The target is a bacterial DUF1801 domain-containing protein, and the sequence used here may be a single domain of it. Its binding site spans one face of a helix, several strands and the adjoining loops, mixing aromatic side chains with charged ones.

Target sequence: MTDNQKTDVDAFLRDTQLVSPENHALIIAIRDMFRKADASFGETIKYGGLVFMSGKDLVGGIFVYRKHLSIEFSVGAGFADPDGFLEGKGKHRRHLKIRTMADLEAKKVATYIAQTVPETGAP

The binder is a nanobody, which starts as: QVQLVESGGGLVQAGGSLRLSCAASGFDLSFEDMGWYRQAPGKEREFVAAISGLLYYTYYADSVKGRFTISRDNAKNTVYLQMNSLKPEDTAVYYCAVGDAGLHMVYGEADYWGQGTQVTVSS

Backbone model:
Amino acid sequence: MTDNQKTDVDAFLRDTQLVSPENHALIIAIRDMFRKADASFGETIKYGGLVFMSGKDLVGGIFVYRKHLSIEFSVGAGFADPDGFLEGKGKHRRHLKIRTMADLEAKKVATYIAQTVPETGAP
Amino acid sequence: QVQLVESGGGLVQAGGSLRLSCAASGFDLSFEDMGWYRQAPGKEREFVAAISGLLYYTYYADSVKGRFTISRDNAKNTVYLQMNSLKPEDTAVYYCAVGDAGLHMVYGEADYWGQGTQVTVSS
């Protein structure tokens, strides 16, 4: 990963704001939650979305689809999910579907993002 | 309903070029990721290339990078795969796919698949 990774994220965010201000606002809010969970997460653009890296490991990402925004968790199958908000049938990956800013609170997004931090899980 | 129709396959000599097209009907592709996959006889289906719907980011399998180019024309609801410098190992049925971006496309978890078009590259 190169010095261009920061430039790529800045360009992605700027372009998203021009095309979809609503998704831009969601991405910023979710990005802040990842940063609060672990300020050392690397950020880059992969697969058309903003992804978060713990060292070389992709731990999660934000992807915009036609009908919703998806917050992806690489090892989400191992997360506590008492309300059953996580979706996905993969061996390891799970996601949350987000349509509005209100969904961030309603689906307890911050609590899932906190689980991307290994072994602590602490607030 | 949703239909994906591939065209442009055929027989070509090594070193030659082909251009595949995938026309979609039954929904608007404006925010959908589109991709190409291929499956050779006796092998697993593998990711070839994808283009994101939001910002038109492109990504490729290492085996085709620099030789294949994916593009889209949203006005025609169509995605293209320009295949240059073709090799016998590119021989496969090529499938168009539509679905969730990012990790899902790379792992072959698309929502809709075409019927495929045969590409045969002779020595």
């Amino acid at each position: 990963m190169t010095d261009n990774q920061k430039t790529d994220v800045d360009a992605f965010l700027r372009d998203t704001q021009l095309v979809s201000p609503e998704n831009h606002a969601l991405i910023i809010a979710i990005r802040d939650m990842f940063r609060k969970a672990d300020a050392s997460f690397g950020e880059t653009i992969k697969y058309g979305g903003l992804v978060f890296m713990s060292g070389k490991d992709l731990v999660g990402g934000i992807f915009v689809y036609r009908k919703h925004l998806s917050i992806e968790f690489s090892v989400g199958a191992g997360f506590a999910d008492p309300d059953g908000f996580l979706e996905g049938k993969g061996k390891h990956r799970r996601h949350l579907k987000i349509r509005t800013m209100a969904d961030l609170e309603a689906k307890k997004v911050a609590t899932y993002i906190a689980q991307t931090v290994p072994e602590t899980g602490a607030p | 309903q949703v239909q994906l129709v591939e065209s442009g396959g055929g027989l070509v000599q090594a070193g030659g070029s082909l251009r595949l097209s995938c026309a979609a009907s039954g929904f608007d592709l404006s925010f959908e990721d589109m991709g190409w996959y291929r499956q050779a006889p006796g092998k697993e289906r593998e990711f070839v290339a994808a283009i994101s719907g939001l910002l038109y980011y492109t990504y490729y399998a290492d085996s085709v990078k620099g030789r294949f180019t994916i593009s889209r024309d949203n006005a025609k609801n169509t995605v293209y795969l320009q295949m240059n410098s073709l090799k016998p190992e590119d021989t496969a049925v090529y499938y168009c796919a539509v679905g969730d971006a990012g990790l899902h496309m790379v792992y072959g978890e698309a929502d809709y698949w075409g019927q495929g078009t045969q590409v045969t590259v002779s020595s």

All structures and binding effects described here come from computation, and none from measurement. Residues are numbered sequentially along each chain, not by an antibody scheme.

At the start, the binder's CDR1 meets target Arg66. In CDR2, Leu55 and Tyr57 rest against target Phe12 on the helix, and Tyr59 lies on target Tyr47. CDR3 reaches across target Tyr47, Tyr65, Glu72 and Arg93. Each candidate is built on, and compared with, the best binder so far, called the working design. All swaps are in the binder.

In comparison to the starting design, the binder carrying p.Tyr57Asp + p.Asp100Asn shows a predicted loss of affinity. Tyr57 in CDR2 ordinarily packs against target Phe12, Ile45 and Gly48, while Asp100 in CDR3 leans on target Tyr65. The candidate cannot be placed reliably, so its contacts are unknown. A short carboxylate is probably a poor substitute for a ring on that nonpolar patch, although removing the charge at position 100 may also matter. Neither swap is kept.

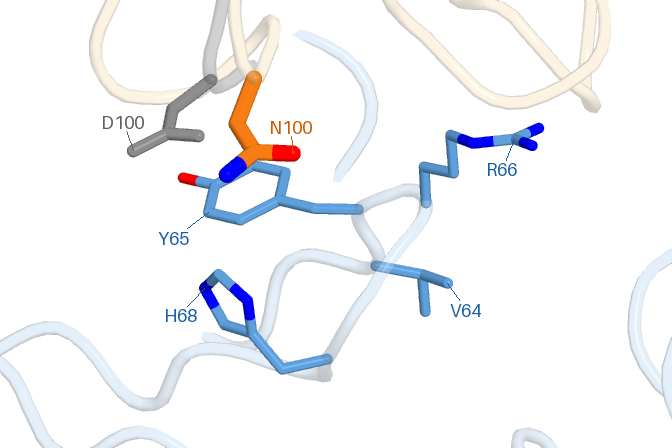
The p.Asp100Asn swap, laid onto the earlier pose near target Tyr65, Arg66 and His68, with the old side chain gray, the new one orange and target residues blue. The close-ups each come from a single predicted structure, whose polar contacts are dashed; the description keeps to bonds found in a majority of the models.

The swap p.Tyr59Arg seems to diminish predicted affinity. Tyr59 in CDR2 lies against target Tyr47 and hydrogen-bonds to its backbone, whereas the arginine version yields no trustworthy pose. Arginine can donate hydrogen bonds too, but its flexible, charged chain may not reproduce the fit of a rigid ring. Tyr59 stays.

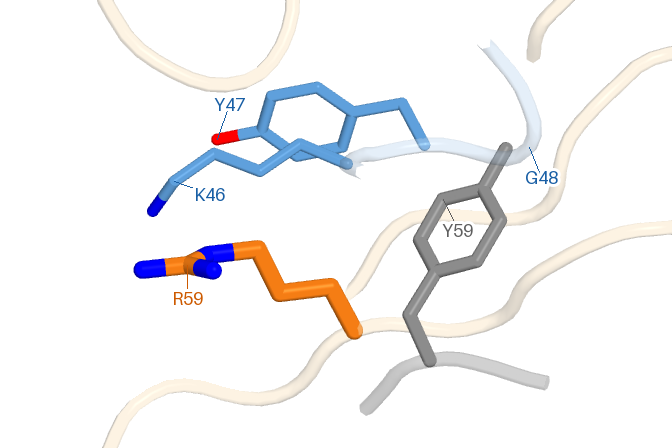
The p.Tyr59Arg swap beside target Lys46, Tyr47 and Gly48.

Introduce p.Ala101Phe and what you get is a large improvement in modelled binding. Ala101 in CDR3 makes a backbone hydrogen bond to target Tyr65, and the phenylalanine only grazes that residue, so its own contacts do not explain the gain. Elsewhere, binder Tyr59 adds packing and a hydrogen bond to the backbone of target Gly48, and the backbone of binder Leu103 bonds to target Glu72, while binder Val106 eases off target Tyr47. The ring may settle CDR3 into a shape that seats the other residues better. This candidate becomes the working design.

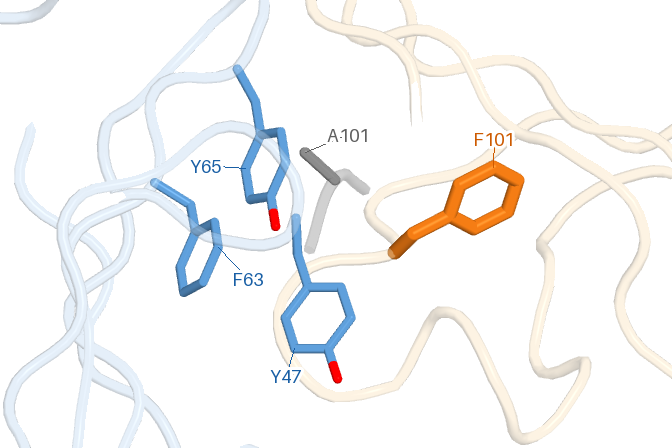
The p.Ala101Phe swap with target Tyr47, Phe63 and Tyr65.

Swap in p.Val106Glu and the binder is predicted to bind much like the working design. Val106 in CDR3 hardly reaches target Tyr47, while glutamate packs against it and forms a hydrogen bond. Binder Leu55 also picks up target Val19. The cost of stripping water from a carboxylate may offset these additions. Valine stays for now.

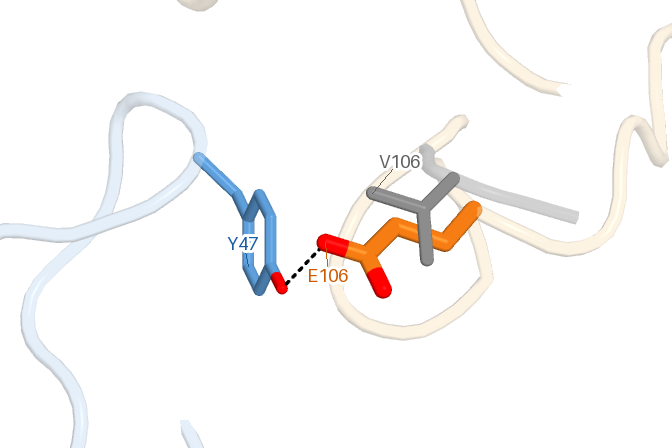
The p.Val106Glu swap next to target Tyr47.

The binder bearing p.Val106Arg underperforms the working design by a wide margin in the predictions. Arginine also packs against target Tyr47, but binder Tyr59 loses its hold on target Gly48, and binder Leu103 loses its backbone bond to target Glu72. These are the contacts that arrived with Phe101. Since glutamate is tolerated here, the trouble may be arginine's greater length or its positive charge at a site that includes target Arg93. The swap is dropped.

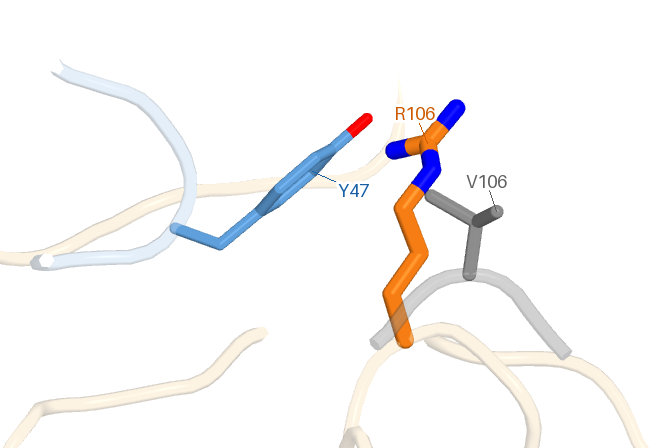
The p.Val106Arg swap next to target Tyr47.

In comparison to the working design, the binder carrying p.Phe101Ala + p.Met105Gly shows a large loss of computed affinity. In CDR3, Phe101 skims target Tyr65 and Met105 rests on target Tyr47, and with both replaced no dependable pose emerges. Undoing the helpful phenylalanine swap plausibly accounts for much of the loss. Glycine may add to it by removing a side chain and loosening the loop. The working design stands.

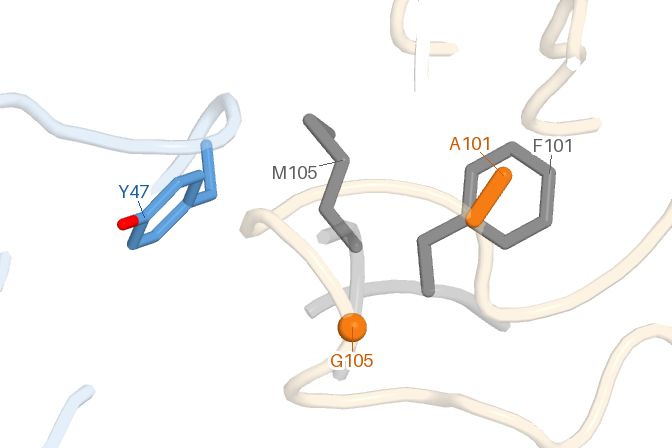
The p.Phe101Ala + p.Met105Gly swaps, laid onto the earlier pose with target Tyr47.

Together, p.Ser30Leu + p.Leu55His + p.Val106Pro + p.Tyr107Phe seem to diminish predicted affinity sharply. Beforehand, binder Ser30 and Val106 only brush target Arg66 and Tyr47, respectively. Binder Leu55 sits against target Phe12 and Asp15, and binder Tyr107 against target Arg93. The new complex is too uncertain to read. A polar histidine on the helix or a proline constraining CDR3 could each hurt, but the four effects cannot be separated, and none of the swaps is retained.

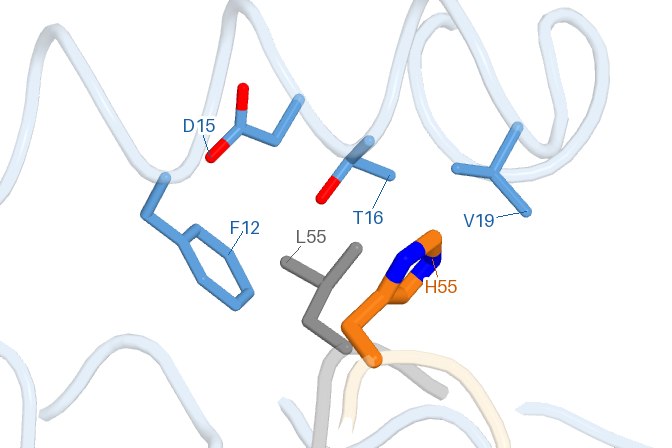
The p.Leu55His swap, laid onto the earlier pose by target Phe12, Asp15, Thr16 and Val19.

Introduce p.Leu55Asp alone and what you get is a steep decline in modelled binding. Leucine in this CDR2 position covers target Phe12 and Asp15, and the aspartate version has no reliable placement. The likely cause is twofold: the phenyl ring loses a hydrophobic partner, and a negative charge arrives beside the target's own aspartate. Leu55 stays.

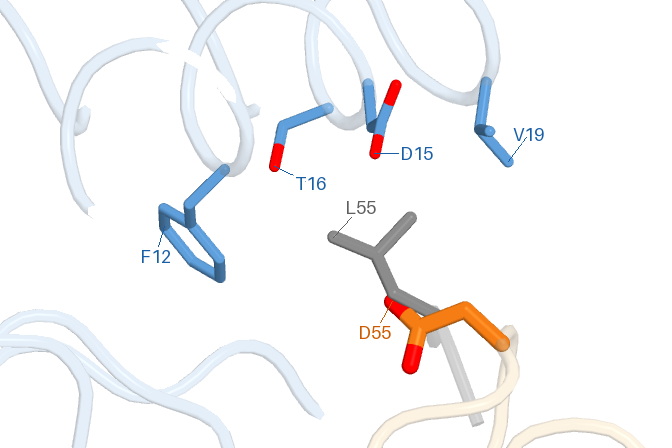
The p.Leu55Asp swap, laid onto the earlier pose by target Phe12, Asp15, Thr16 and Val19.

Swap in p.Asp33Glu + p.Ser52Asp + p.Tyr57Pro + p.Leu103Tyr and the nanobody ends up a far weaker binder, by prediction. In the working design, Asp33 contacts target Tyr65, Ser52 just reaches target Gly48, and Tyr57 covers target Phe12 and Ile45. Binder Leu103 nestles among target Tyr47, Phe63 and Glu72. With no credible pose for the candidate, any explanation is tentative. Proline removes an aromatic surface and may distort CDR2, and tyrosine may be too bulky for the leucine's niche. All four swaps are discarded.

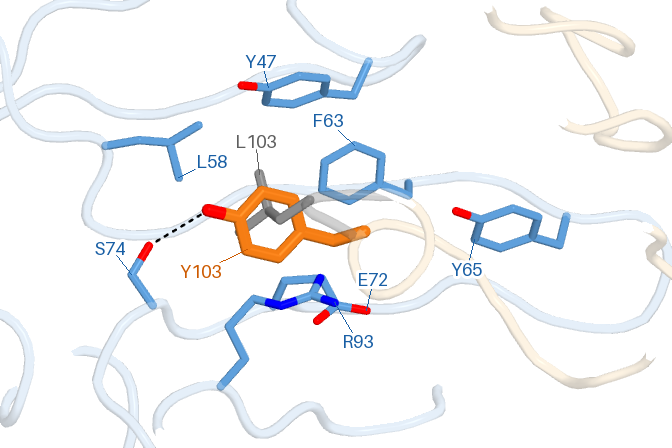
The p.Leu103Tyr swap among target Tyr47, Leu58, Phe63, Glu72 and Arg93.

The binder bearing p.Phe101Ile + p.Gly102Glu is predicted to fall far short of the working design. Phe101 lightly touches target Tyr65, and the backbone of its CDR3 neighbour Gly102 hydrogen-bonds to the same residue. Where the replacements sit is unresolved. Glycine allows backbone angles that glutamate disfavors, and a branched isoleucine may not support the loop as the ring does, so either could upset its shape. Neither is kept.

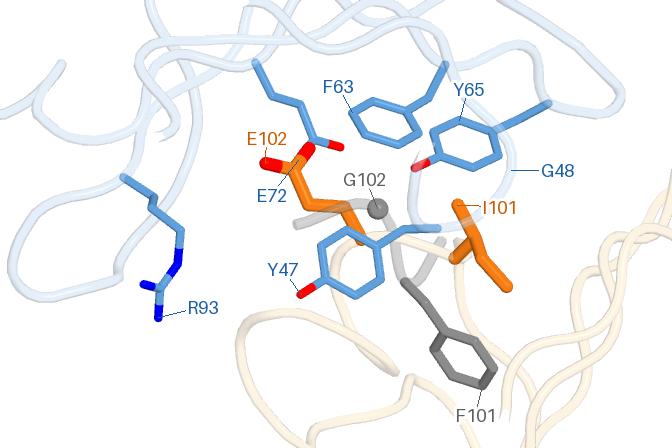
The p.Phe101Ile + p.Gly102Glu swaps, laid onto the earlier pose near target Tyr47, Phe63, Tyr65 and Glu72.

In comparison to the working design, the binder carrying p.Phe31Gly + p.Ser52Thr + p.Asp100Glu + p.Val106Glu shows a large gain in predicted affinity. In CDR3, Glu100 keeps the aspartate's packing on target Tyr65 and, one carbon longer, hydrogen-bonds to target His68. Glu106 replaces a marginal touch on target Tyr47 with a salt bridge to target Arg93. Gly31 in CDR1 gives up most of the contact with target Arg66, and Thr52 in CDR2 stays at the fringe of target Tyr47 and Gly48.

Elsewhere, binder Leu54 and Leu55 gain target Val19 and binder Tyr57 gains target Gly48, while binder Tyr59 loses its bond to the backbone of target Tyr47. The new polar links are an attractive explanation, but p.Val106Glu alone made no clear difference, so the credit belongs to the combination. All four swaps enter the working design.

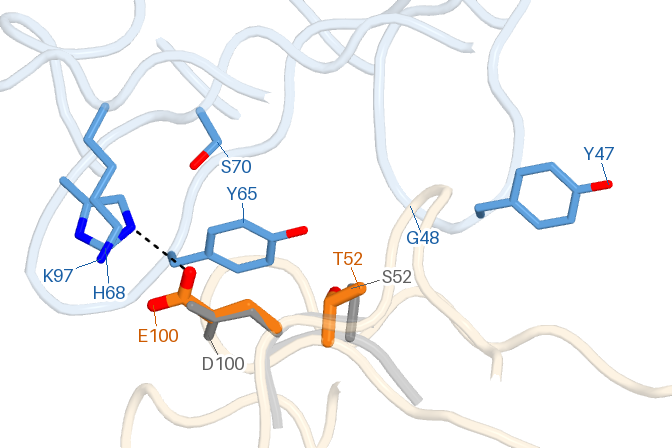
The p.Ser52Thr + p.Asp100Glu swaps with target Tyr47, Gly48, Tyr65 and His68.

The pair p.Ser30Glu + p.Phe101His seems to diminish computed affinity greatly. Position 30 in CDR1 only grazes target Arg66 with either side chain. Where Phe101 brushes target Tyr65 and Glu72, histidine hydrogen-bonds to both, the former through its backbone, and packs against target His95. The pose shifts, giving binder Glu100 a salt bridge to target Lys97 and bringing binder His104 onto target Phe63. Meanwhile, binder Leu103 comes away from target Tyr47, Gly60 and Phe63. The added polar contacts apparently fail to repay that lost packing, and both swaps are dropped.

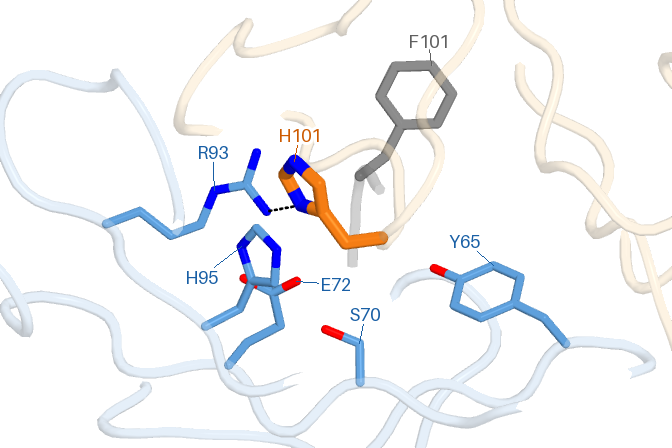
The p.Phe101His swap near target Tyr65, Glu72 and His95, with the old binder laid onto the new pose.

Introduce p.Ser30Gly + p.Leu55Glu and what you get is a decline in expected binding. Leu55 spans target Phe12, Asp15 and Val19, whereas glutamate finds no lasting partner. Gly30 turns a faint touch on target Arg66 into a backbone hydrogen bond, and binder Tyr59, Phe101 and Leu103 add contacts with target Tyr47, Arg93 and Val51, respectively. However, binder Glu32 loses its salt bridge to target Arg66, binder Asp33 leaves target Tyr65, and binder Leu54 leaves target Val19. The result echoes p.Leu55Asp, suggesting that the helix disfavors an acid here, though the glycine may contribute. The working design is unchanged.

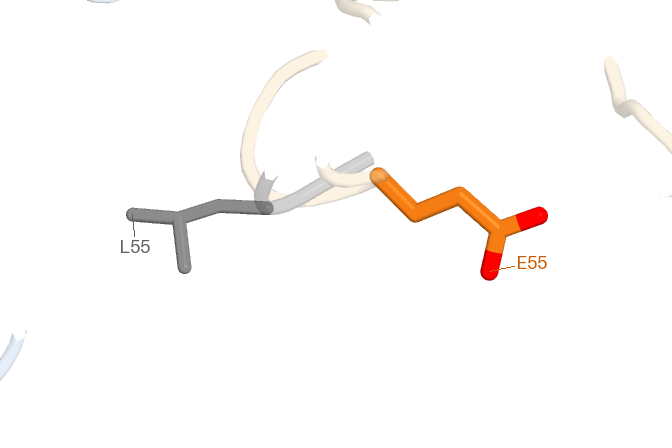
The p.Leu55Glu swap, with the old binder laid onto the new pose and no target residue close enough to draw.

Swap in p.His104Ser + p.Met105Ala and the nanobody ends up a stronger binder in the model. His104 in CDR3 lies against target Glu72, Arg93 and Arg94 and bonds to target His95. Serine concentrates on Arg93, with both packing and a hydrogen bond. Ala105 preserves the methionine's contact with target Tyr47, to which binder Glu106 now hydrogen-bonds. Smaller side chains may let the loop fit more easily, although neither swap is tested alone. Both are carried forward.

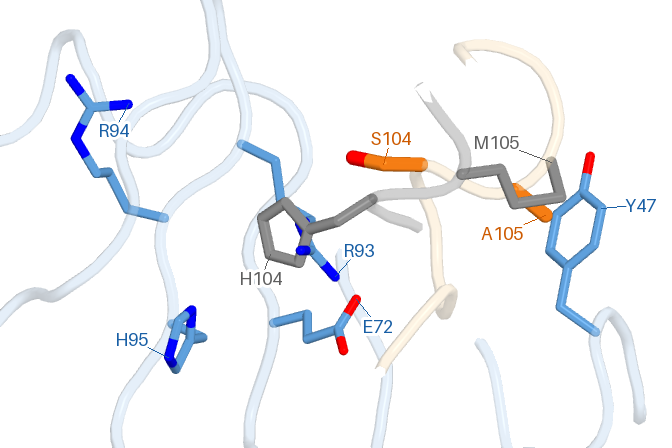
The p.His104Ser + p.Met105Ala swaps with target Tyr47, Glu72, Arg93, Arg94 and His95.

The binder bearing p.Asp28Thr + p.Leu29Ile is predicted to perform about like the working design. Asp28 in CDR1 has only a glancing contact with target Arg66, which threonine lacks, and position 29 makes no consistent contact as leucine or isoleucine. These residues probably lie too far out to matter much. The swaps are not adopted.

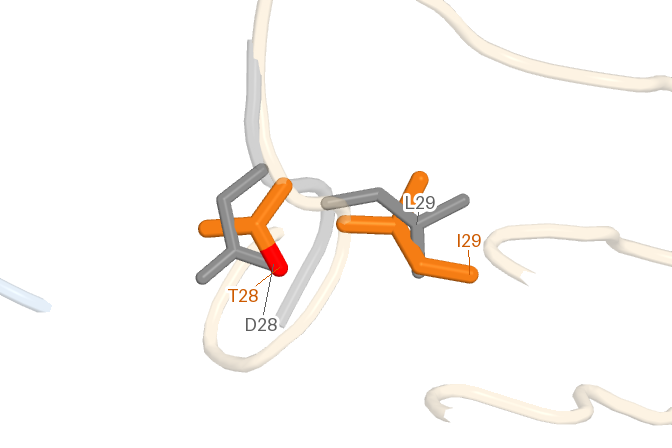
The p.Asp28Thr + p.Leu29Ile swaps, with no target residue close enough to draw.

The best design overall carries p.Phe31Gly + p.Ser52Thr + p.Asp100Glu + p.Ala101Phe + p.His104Ser + p.Met105Ala + p.Val106Glu. It is predicted to bind far better than the start, and its interface is modelled with confidence.

Final sequence: QVQLVESGGGLVQAGGSLRLSCAASGFDLSGEDMGWYRQAPGKEREFVAAITGLLYYTYYADSVKGRFTISRDNAKNTVYLQMNSLKPEDTAVYYCAVGEFGLSAEYGEADYWGQGTQVTVSS

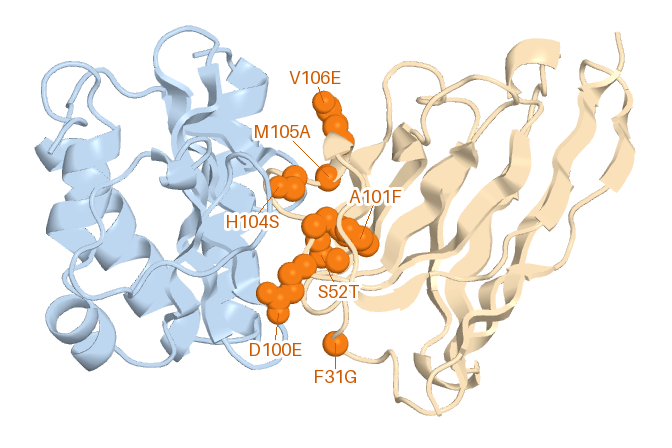
The whole final complex, with the target pale blue, the binder pale orange and side chains that differ from the start as orange spheres.

Against this target, the predictions favor a hydrophobic and aromatic CDR2. Binder Leu55 covers target Phe12, Asp15, Thr16 and Val19. Binder Tyr57 lies on target Phe12, Ile45 and Gly48 and hydrogen-bonds to target Asp15, while binder Tyr59 rests on target Tyr47 and Gly48. CDR1 supplies a polar edge, with Ser30 and Glu32 holding target Arg66 and Asp33 against target Tyr65.

In CDR3, they favor phenylalanine at 101, apparently for its effect on the loop, and leucine at 103, seated among target Tyr47, Val51, Gly60, Phe63 and Glu72. Between them, Gly102 bonds through its backbone to target Tyr65. Around this core, the preferred combinations place glutamates at binder positions 100 and 106, bonding to target His68 and Tyr47, and small side chains at 104 and 105, against target Arg93 and Tyr47.

The clearest things to avoid are an acid at binder position 55 and arginine at 59 or 106. Replacing Tyr57, Gly102 or Leu103 also looks unfavorable, though that evidence comes only from combined swaps. Extra hydrogen bonds do not by themselves improve predicted binding, and they are best added where the nonpolar packing stays intact.